Interviewer: The target is cobalt-precorrin 5A hydrolase / precorrin-3B C17-methyltransferase from an unclassified Streptomyces.

Target sequence: MLADAPRSAHLGTLVVGVGASRGVCADEVAGLVLEVLREAGLPVGAVAELVTVAPKVREPGIVGAAARLGLPLRAHPAEVLARVAVPHPSGAALAALGTPSVAEAAALVGGGQLLVPKRKSRPRDGHPSMATCALVRRPVGTVA

Starting minibinder: MINPEKLKDFSNEDFEELSKIFKRKLKKFREQGDEEAYFSLRFLFRRFIAGFQYYAIFSEEGKPDGKFGGFSLKEFKKMIKESVKKVQSQ

In silico complex, binder last:
Amino acid sequence: MLADAPRSAHLGTLVVGVGASRGVCADEVAGLVLEVLREAGLPVGAVAELVTVAPKVREPGIVGAAARLGLPLRAHPAEVLARVAVPHPSGAALAALGTPSVAEAAALVGGGQLLVPKRKSRPRDGHPSMATCALVRRPVGTVA
Amino acid sequence: MINPEKLKDFSNEDFEELSKIFKRKLKKFREQGDEEAYFSLRFLFRRFIAGFQYYAIFSEEGKPDGKFGGFSLKEFKKMIKESVKKVQSQ
Repeated sequence: MLADAPRSAHLGTLVVGVGASRGVCADEVAGLVLEVLREAGLPVGAVAELVTVAPKVREPGIVGAAARLGLPLRAHPAEVLARVAVPHPSGAALAALGTPSVAEAAALVGGGQLLVPKRKSRPRDGHPSMATCALVRRPVGTVA
Repeated sequence: MINPEKLKDFSNEDFEELSKIFKRKLKKFREQGDEEAYFSLRFLFRRFIAGFQYYAIFSEEGKPDGKFGGFSLKEFKKMIKESVKKVQSQ
């Protein structure tokens, strides 16, 4: 009894949406991304990019995490992300910041299947979580 | 053939023009079913994209001697140039 395994060529259509507070440590962001990938049973090599909201594309913790993981960043304006339908919207965050859920909206803006919904980091030193993450698989054939 | 040593400014125009080379070859290998070449090139393209992004960030911050994520500005430039050289040698 053998099941057909997906060809590995299709695994590189994963995207990871990332949100973070100002001043987040790069280890916190990278650790969360790796945790989300582990939950999905997928390697970091299958991820095409990290995605976030435009004001966060220069956040040192996000950039440092992306560099450590070998992943490029993509960003979208907050108003673009505000229109993305997400399973876990935050009305208060949308009203105050214009971003209902940076992690889920950023992951879903190009469409696809949400594999891991929004997750918060769990910092070892006990400080409050400063990072969020979500994982999406974009449809095959939309990568060009 | 593009000479990577003339990449002086690492502009958005440079990025877009060089990206076309990677995209054309990725499409070719996908259509041929050459999975090994496709994955190898996709990894190279990902590093090319990342190198451009991080070089731009470091250049804007004005820290030419510093490191970011374990990489220097010179190392990001090298990542870009080597990626361009490799893609054109395939």

Designer: Every structure here is predicted, and the binding outcomes are computed from those structures, not measured.

Interviewer: What does F39->L + I57->L do in the binder's second helix?

Designer: The starting design has no reliable placement, so its contacts are unknown. The modelled interface improves, making this variant the template for further edits. L57 rests against target R58, while L39 makes no lasting contact. Neither edit can be credited alone.

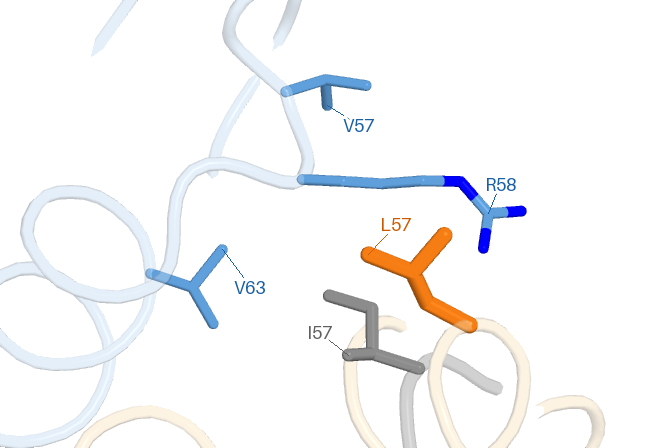
I57->L beside target V57, R58 and V63, with the old side chain gray, the new orange and target residues blue. The close-ups each come from a single predicted structure, whose polar contacts are dashed; the text follows the consensus of the predictions, so the two can differ.

Interviewer: And K23->E + R46->K?

Designer: Binder K23 has no stable partner; R46 hydrogen-bonds to the target backbone at G45 and V47. Computed binding goes up, and both edits stay. In a shifted pose, K46 keeps those bonds and adds one to target L11, while E23 grazes target S8. Binder L26 and Y38 reach target H10. Lysine's compact charged tip may suit this cluster of backbone carbonyls.

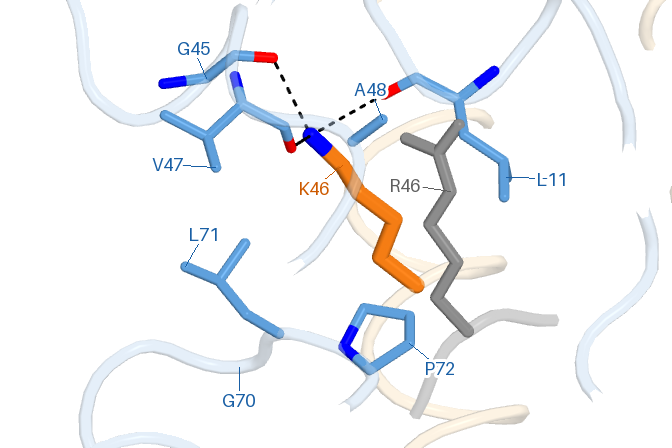
R46->K among target L11, G45, V47 and P72.

Interviewer: What about F15->Y + K27->R + L57->V?

Designer: F15 touches target P6, K27 brushes target H10, and L57 meets target L2 and R58. The modelled interface deteriorates sharply, so the template stands. V57 contacts target R58 and V63, but Y15 and R27 sit idle. The pose shifts and binder L26 and Y38 release target H10, a plausible cost.

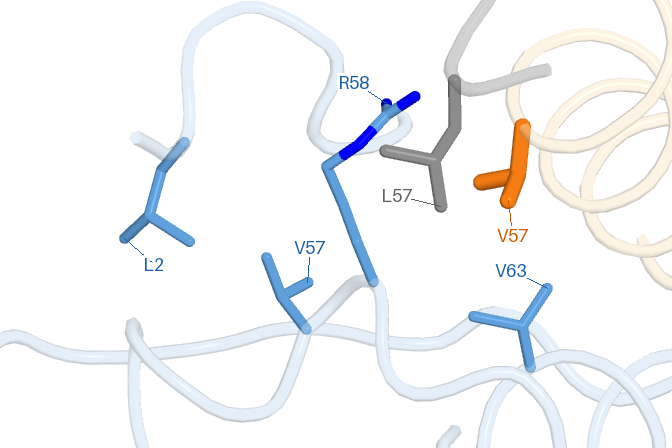
L57->V near target L2, R58 and V63.

Interviewer: How does F15->Y + L44->Q + F58->M fare?

Designer: Only F15 touches the target, at P6. The combination is predicted to be beneficial and becomes the template. Y15 meets target L2, while Q44 and M58 stay unengaged. Binder Y54 gains a bond to target L73's backbone, and L57 reaches target V63, so the benefit may be indirect.

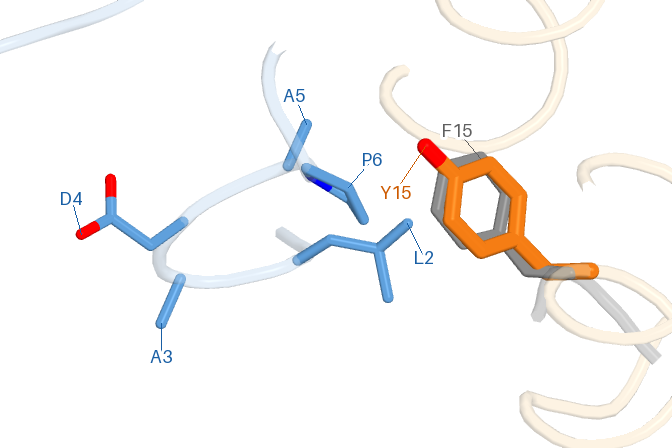
F15->Y alongside target L2 through P6.

Interviewer: What happens with F68->Y + M79->A?

Designer: Binder loop residue F68 lies against target R58, P60 and V63; M79, in the third helix, skims target A67. Computed binding goes down, and neither edit stays. Y68 bonds to target R58's backbone, A79 touches nothing steadily, and binder Y54 leaves target A66. The new bond may not repay the lost packing.

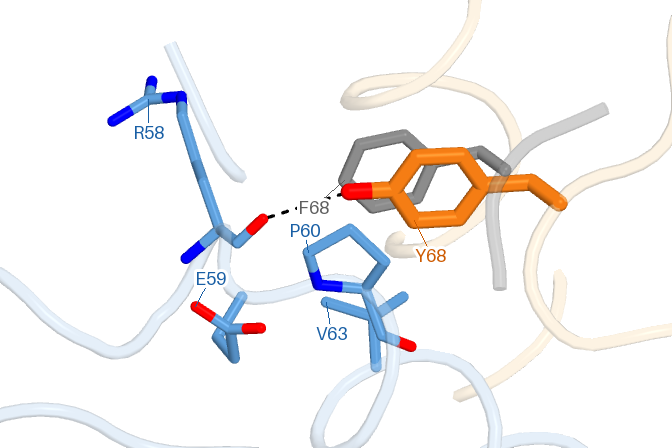
F68->Y near target R58, P60 and V63.

Interviewer: And R30->L, in the first helix?

Designer: R30 has no regular target partner. The edit is predicted to be very harmful and is dropped. The binder can no longer be placed reliably, which the contacts don't explain.

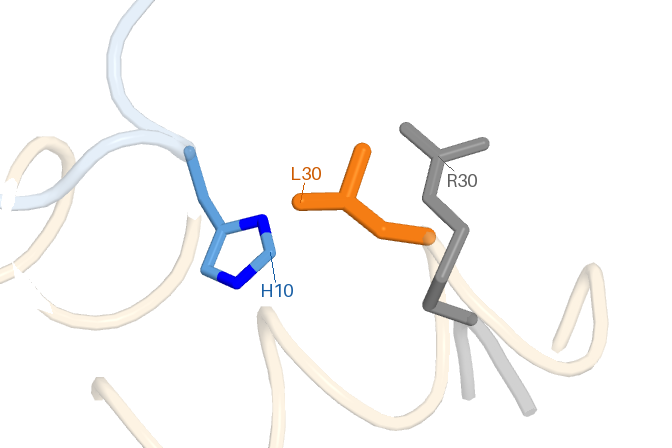
R30->L near target H10, with the variant laid onto the template's pose.

Interviewer: What about Y54->W + F71->Y?

Designer: Y54 nestles against target V63, A66, A67 and L73, bonding to the target backbone at L71 and L73. Loop residue F71 covers target A67 and R68. Computed binding goes down steeply, leaving the template unchanged. W54 loses A67 and both bonds, and Y71 loses R68. Tryptophan may be too bulky here, though either edit could be responsible.

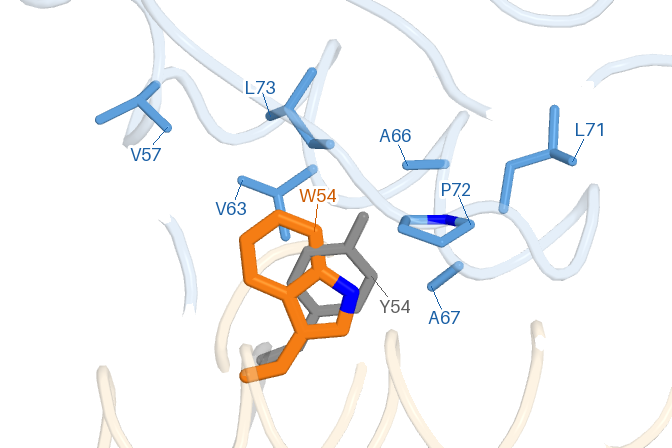
Y54->W among target V63, A66, A67 and L73.

Interviewer: What does E23->Q + E61->F do?

Designer: E23 grazes target S8, and E61 forms a salt bridge with target R58. The pair is predicted to be deleterious and is discarded. Q23 brushes target P6. F61 lies against R58 but cannot balance its charge, which probably contributes.

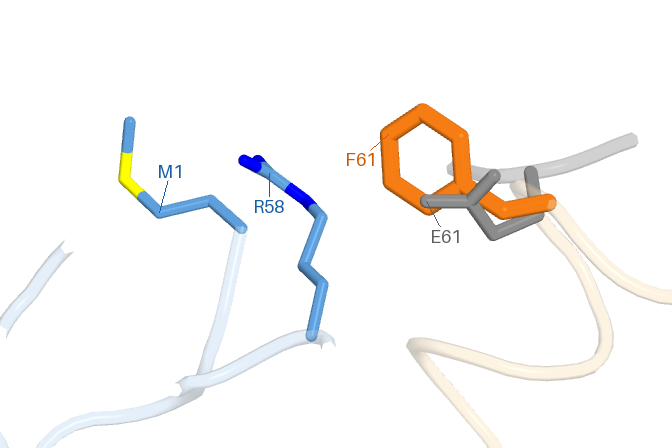
E61->F beside target M1 and R58.

Interviewer: And F71->Y by itself?

Designer: That again replaces the ring on target A67 and R68. The modelled interface deteriorates, so F71 stays. The binder adopts a different pose, with Y71 on target L2. The original site may accommodate a hydroxyl poorly.

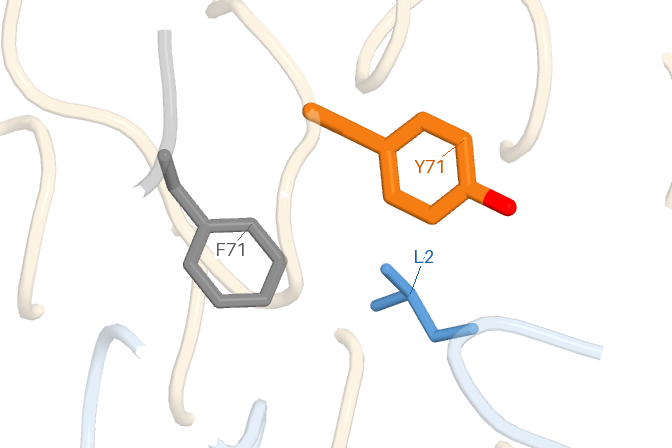
F71->Y near target L2, with the old binder laid onto the new pose.

Interviewer: How about E61->K + F76->M?

Designer: E61 pairs with target R58, and F76 lightly touches target A67. This variant is predicted to be harmful and is set aside. M76 settles onto A67, but K61 has no stable partner. Replacing attraction to R58 with a like charge is a likely cause.

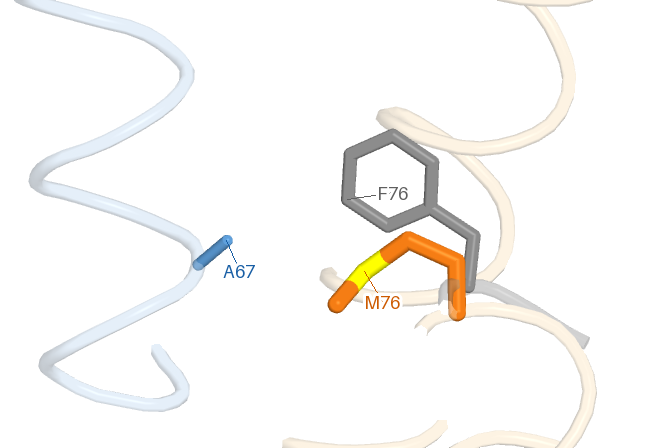
F76->M beside target A67.

Interviewer: What comes of Y38->F + K46->R + F71->D?

Designer: Y38 hydrogen-bonds to target H10, K46 to the backbone of target L11, G45 and V47, and F71 covers target A67 and R68. Computed binding goes down; the template holds. In a shifted pose, F38 and D71 disengage and R46 retains only the V47 bond. Any of these losses could matter.

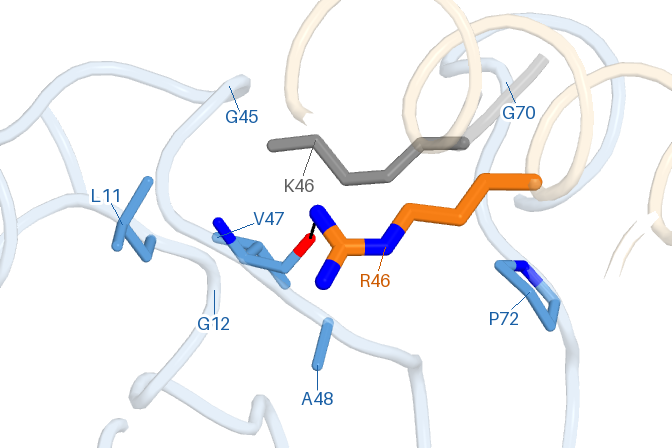
K46->R among target L11, G45, V47 and P72.

Interviewer: And Q44->P + K46->R?

Designer: Q44 has no lasting target contact, while K46 makes those same backbone bonds. The pair is predicted to be strongly deleterious and is rejected. R46 still bonds to the target backbone, at V44, G45 and V47, but misses L11. P44 touches nothing steadily, yet proline may distort the helix that carries most of the interface.

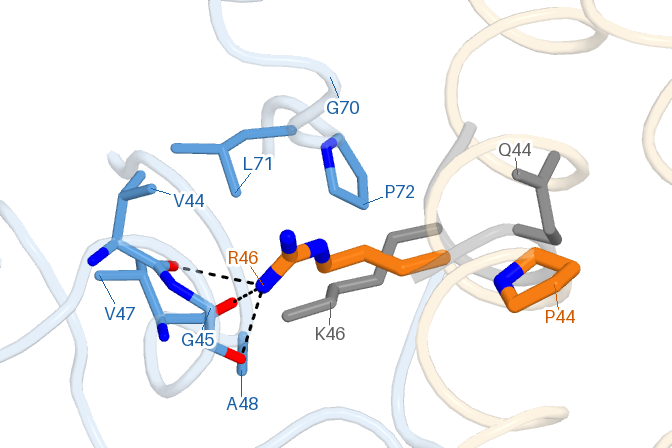
Q44->P + K46->R with target V44, G45, V47 and P72.

Interviewer: What about G69->R, in the binder's loop?

Designer: G69 just reaches target P60 and G64. The modelled interface deteriorates badly, so glycine stays. R69 leans on P60, while binder Y54 leaves target L73 and binder E61 loses its salt bridge. The loop may need glycine's small size or backbone freedom.

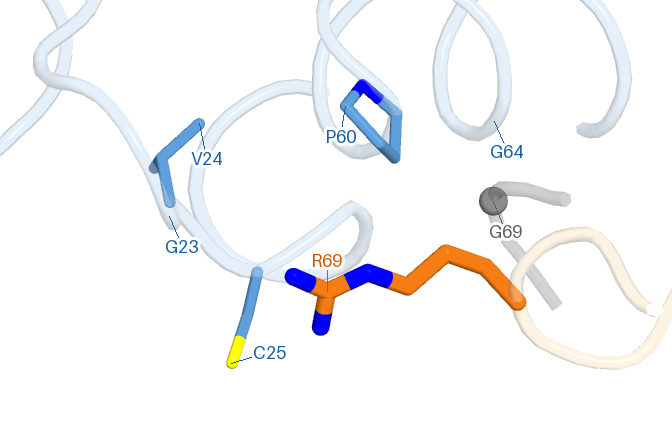
G69->R near target V24, P60 and G64.

Interviewer: How does Y38->L + R42->D turn out?

Designer: Both original residues contact target H10; R42 also touches target L11 and bonds to target G45's backbone. Computed binding goes far down, and both edits are dropped. Neither replacement engages, the pose shifts, and binder F45 and K46 lose L11. The shorter side chains probably cannot hold this target loop.

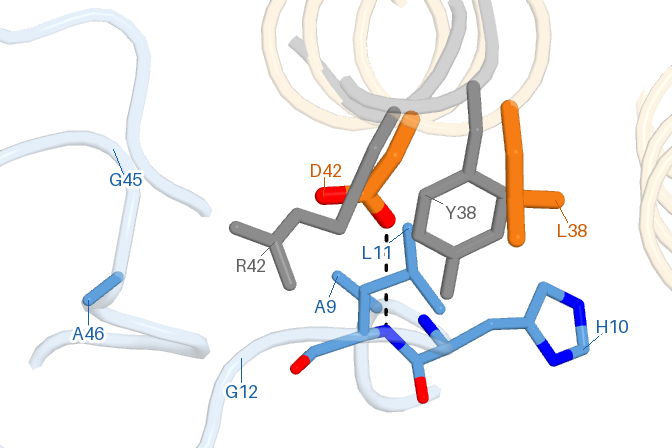
Y38->L + R42->D beside target H10, L11 and G45.

Interviewer: And A56->D + G69->A?

Designer: A56 has no consistent partner; G69 skims target P60 and G64. These edits are predicted to be very harmful and are not kept. A69 makes a backbone bond to target A67, but the pose shifts, separating binder K46 from target A48 and binder Y54 from target A66. This fits a need for glycine, although the added charge could also contribute.

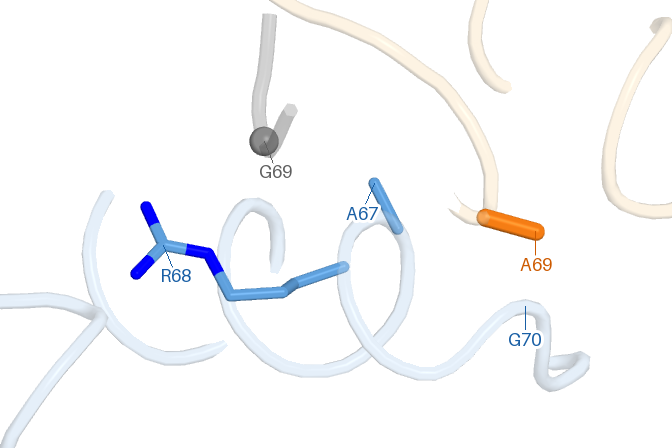
G69->A near target A67, R68 and G70, with the old binder laid onto the new pose.

Interviewer: What does Y54->F do?

Designer: Y54 sits on target V63, A66, A67 and L73, with backbone bonds to target L71 and L73. The edit is predicted to be helpful and joins the template. F54 keeps the packing without the bonds, and binder I49 gains target R7. Those bonds may not have repaid the cost of stripping water from the hydroxyl in this nonpolar patch.

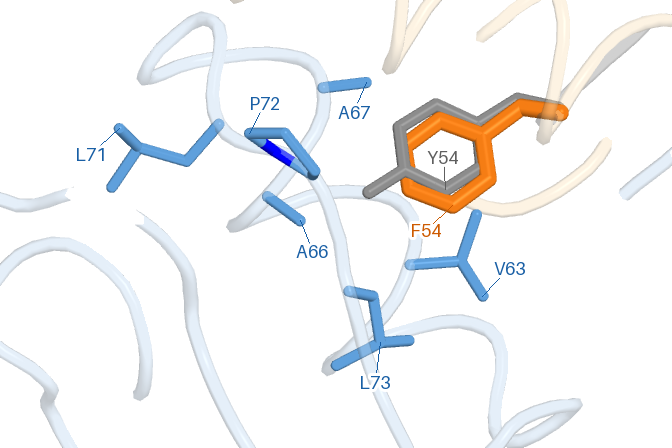
Y54->F among target V63, A66, A67 and L73.

Interviewer: And R42->Q + M79->A?

Designer: R42 contacts target H10, L11 and G45, while M79 brushes target A67. The modelled interface deteriorates, so the template stands. Q42 still touches H10 and L11 but trades the G45 backbone bond for one to H10; A79 is unengaged. Arginine's reach may matter, but M79->A appears in another losing variant too, so the cause is unresolved.

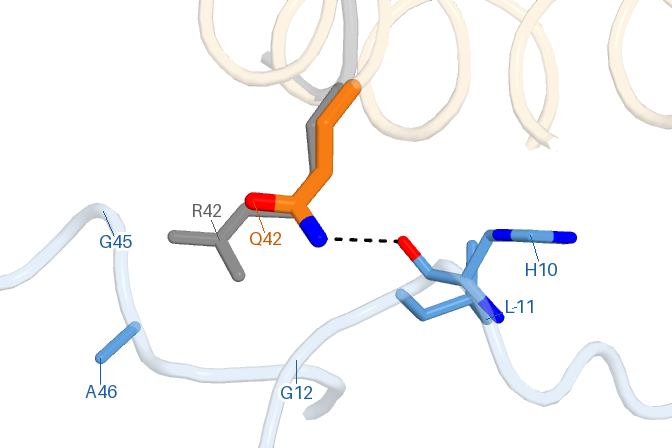
R42->Q beside target H10, L11 and G45.

Interviewer: Which design is best overall?

Designer: The one carrying F15->Y + K23->E + F39->L + L44->Q + R46->K + Y54->F + I57->L + F58->M. Its computed binding is far better than the start's, and its interface is confidently predicted.

Final sequence: MINPEKLKDFSNEDYEELSKIFERKLKKFREQGDEEAYLSLRFQFKRFIAGFQFYALMSEEGKPDGKFGGFSLKEFKKMIKESVKKVQSQ

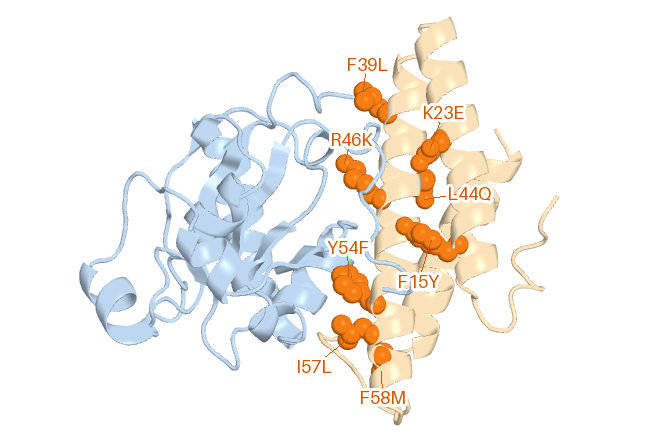
The final complex, with the target pale blue, the binder pale orange and side chains that differ from the start as orange spheres.

Interviewer: What does this target want from a binder?

Designer: The predictions favor a helix offering hydrogen-bond donors at one end, a nonpolar ring further along and acids at the other end. Binder Y38 and R42 hold target H10, F45 and I49 cover target L11, and K46 bonds to the target backbone at L11, G45 and V47. Phenylalanine at binder position 54 suits the patch of target V63, A66, A67 and L73, while binder E60 and E61 pair with target R58. In the binder's loop, the predictions favor F68 and F71 around a flexible G69.

They disfavor hydroxyls on binder rings 54 and 71, arginine at 69, and leucine at 30 despite that position's lack of contacts. Less certainly, since these edits come with others, they argue against proline in the main helix, tryptophan at 54, shortening 38 and 42, or removing the acid at 61.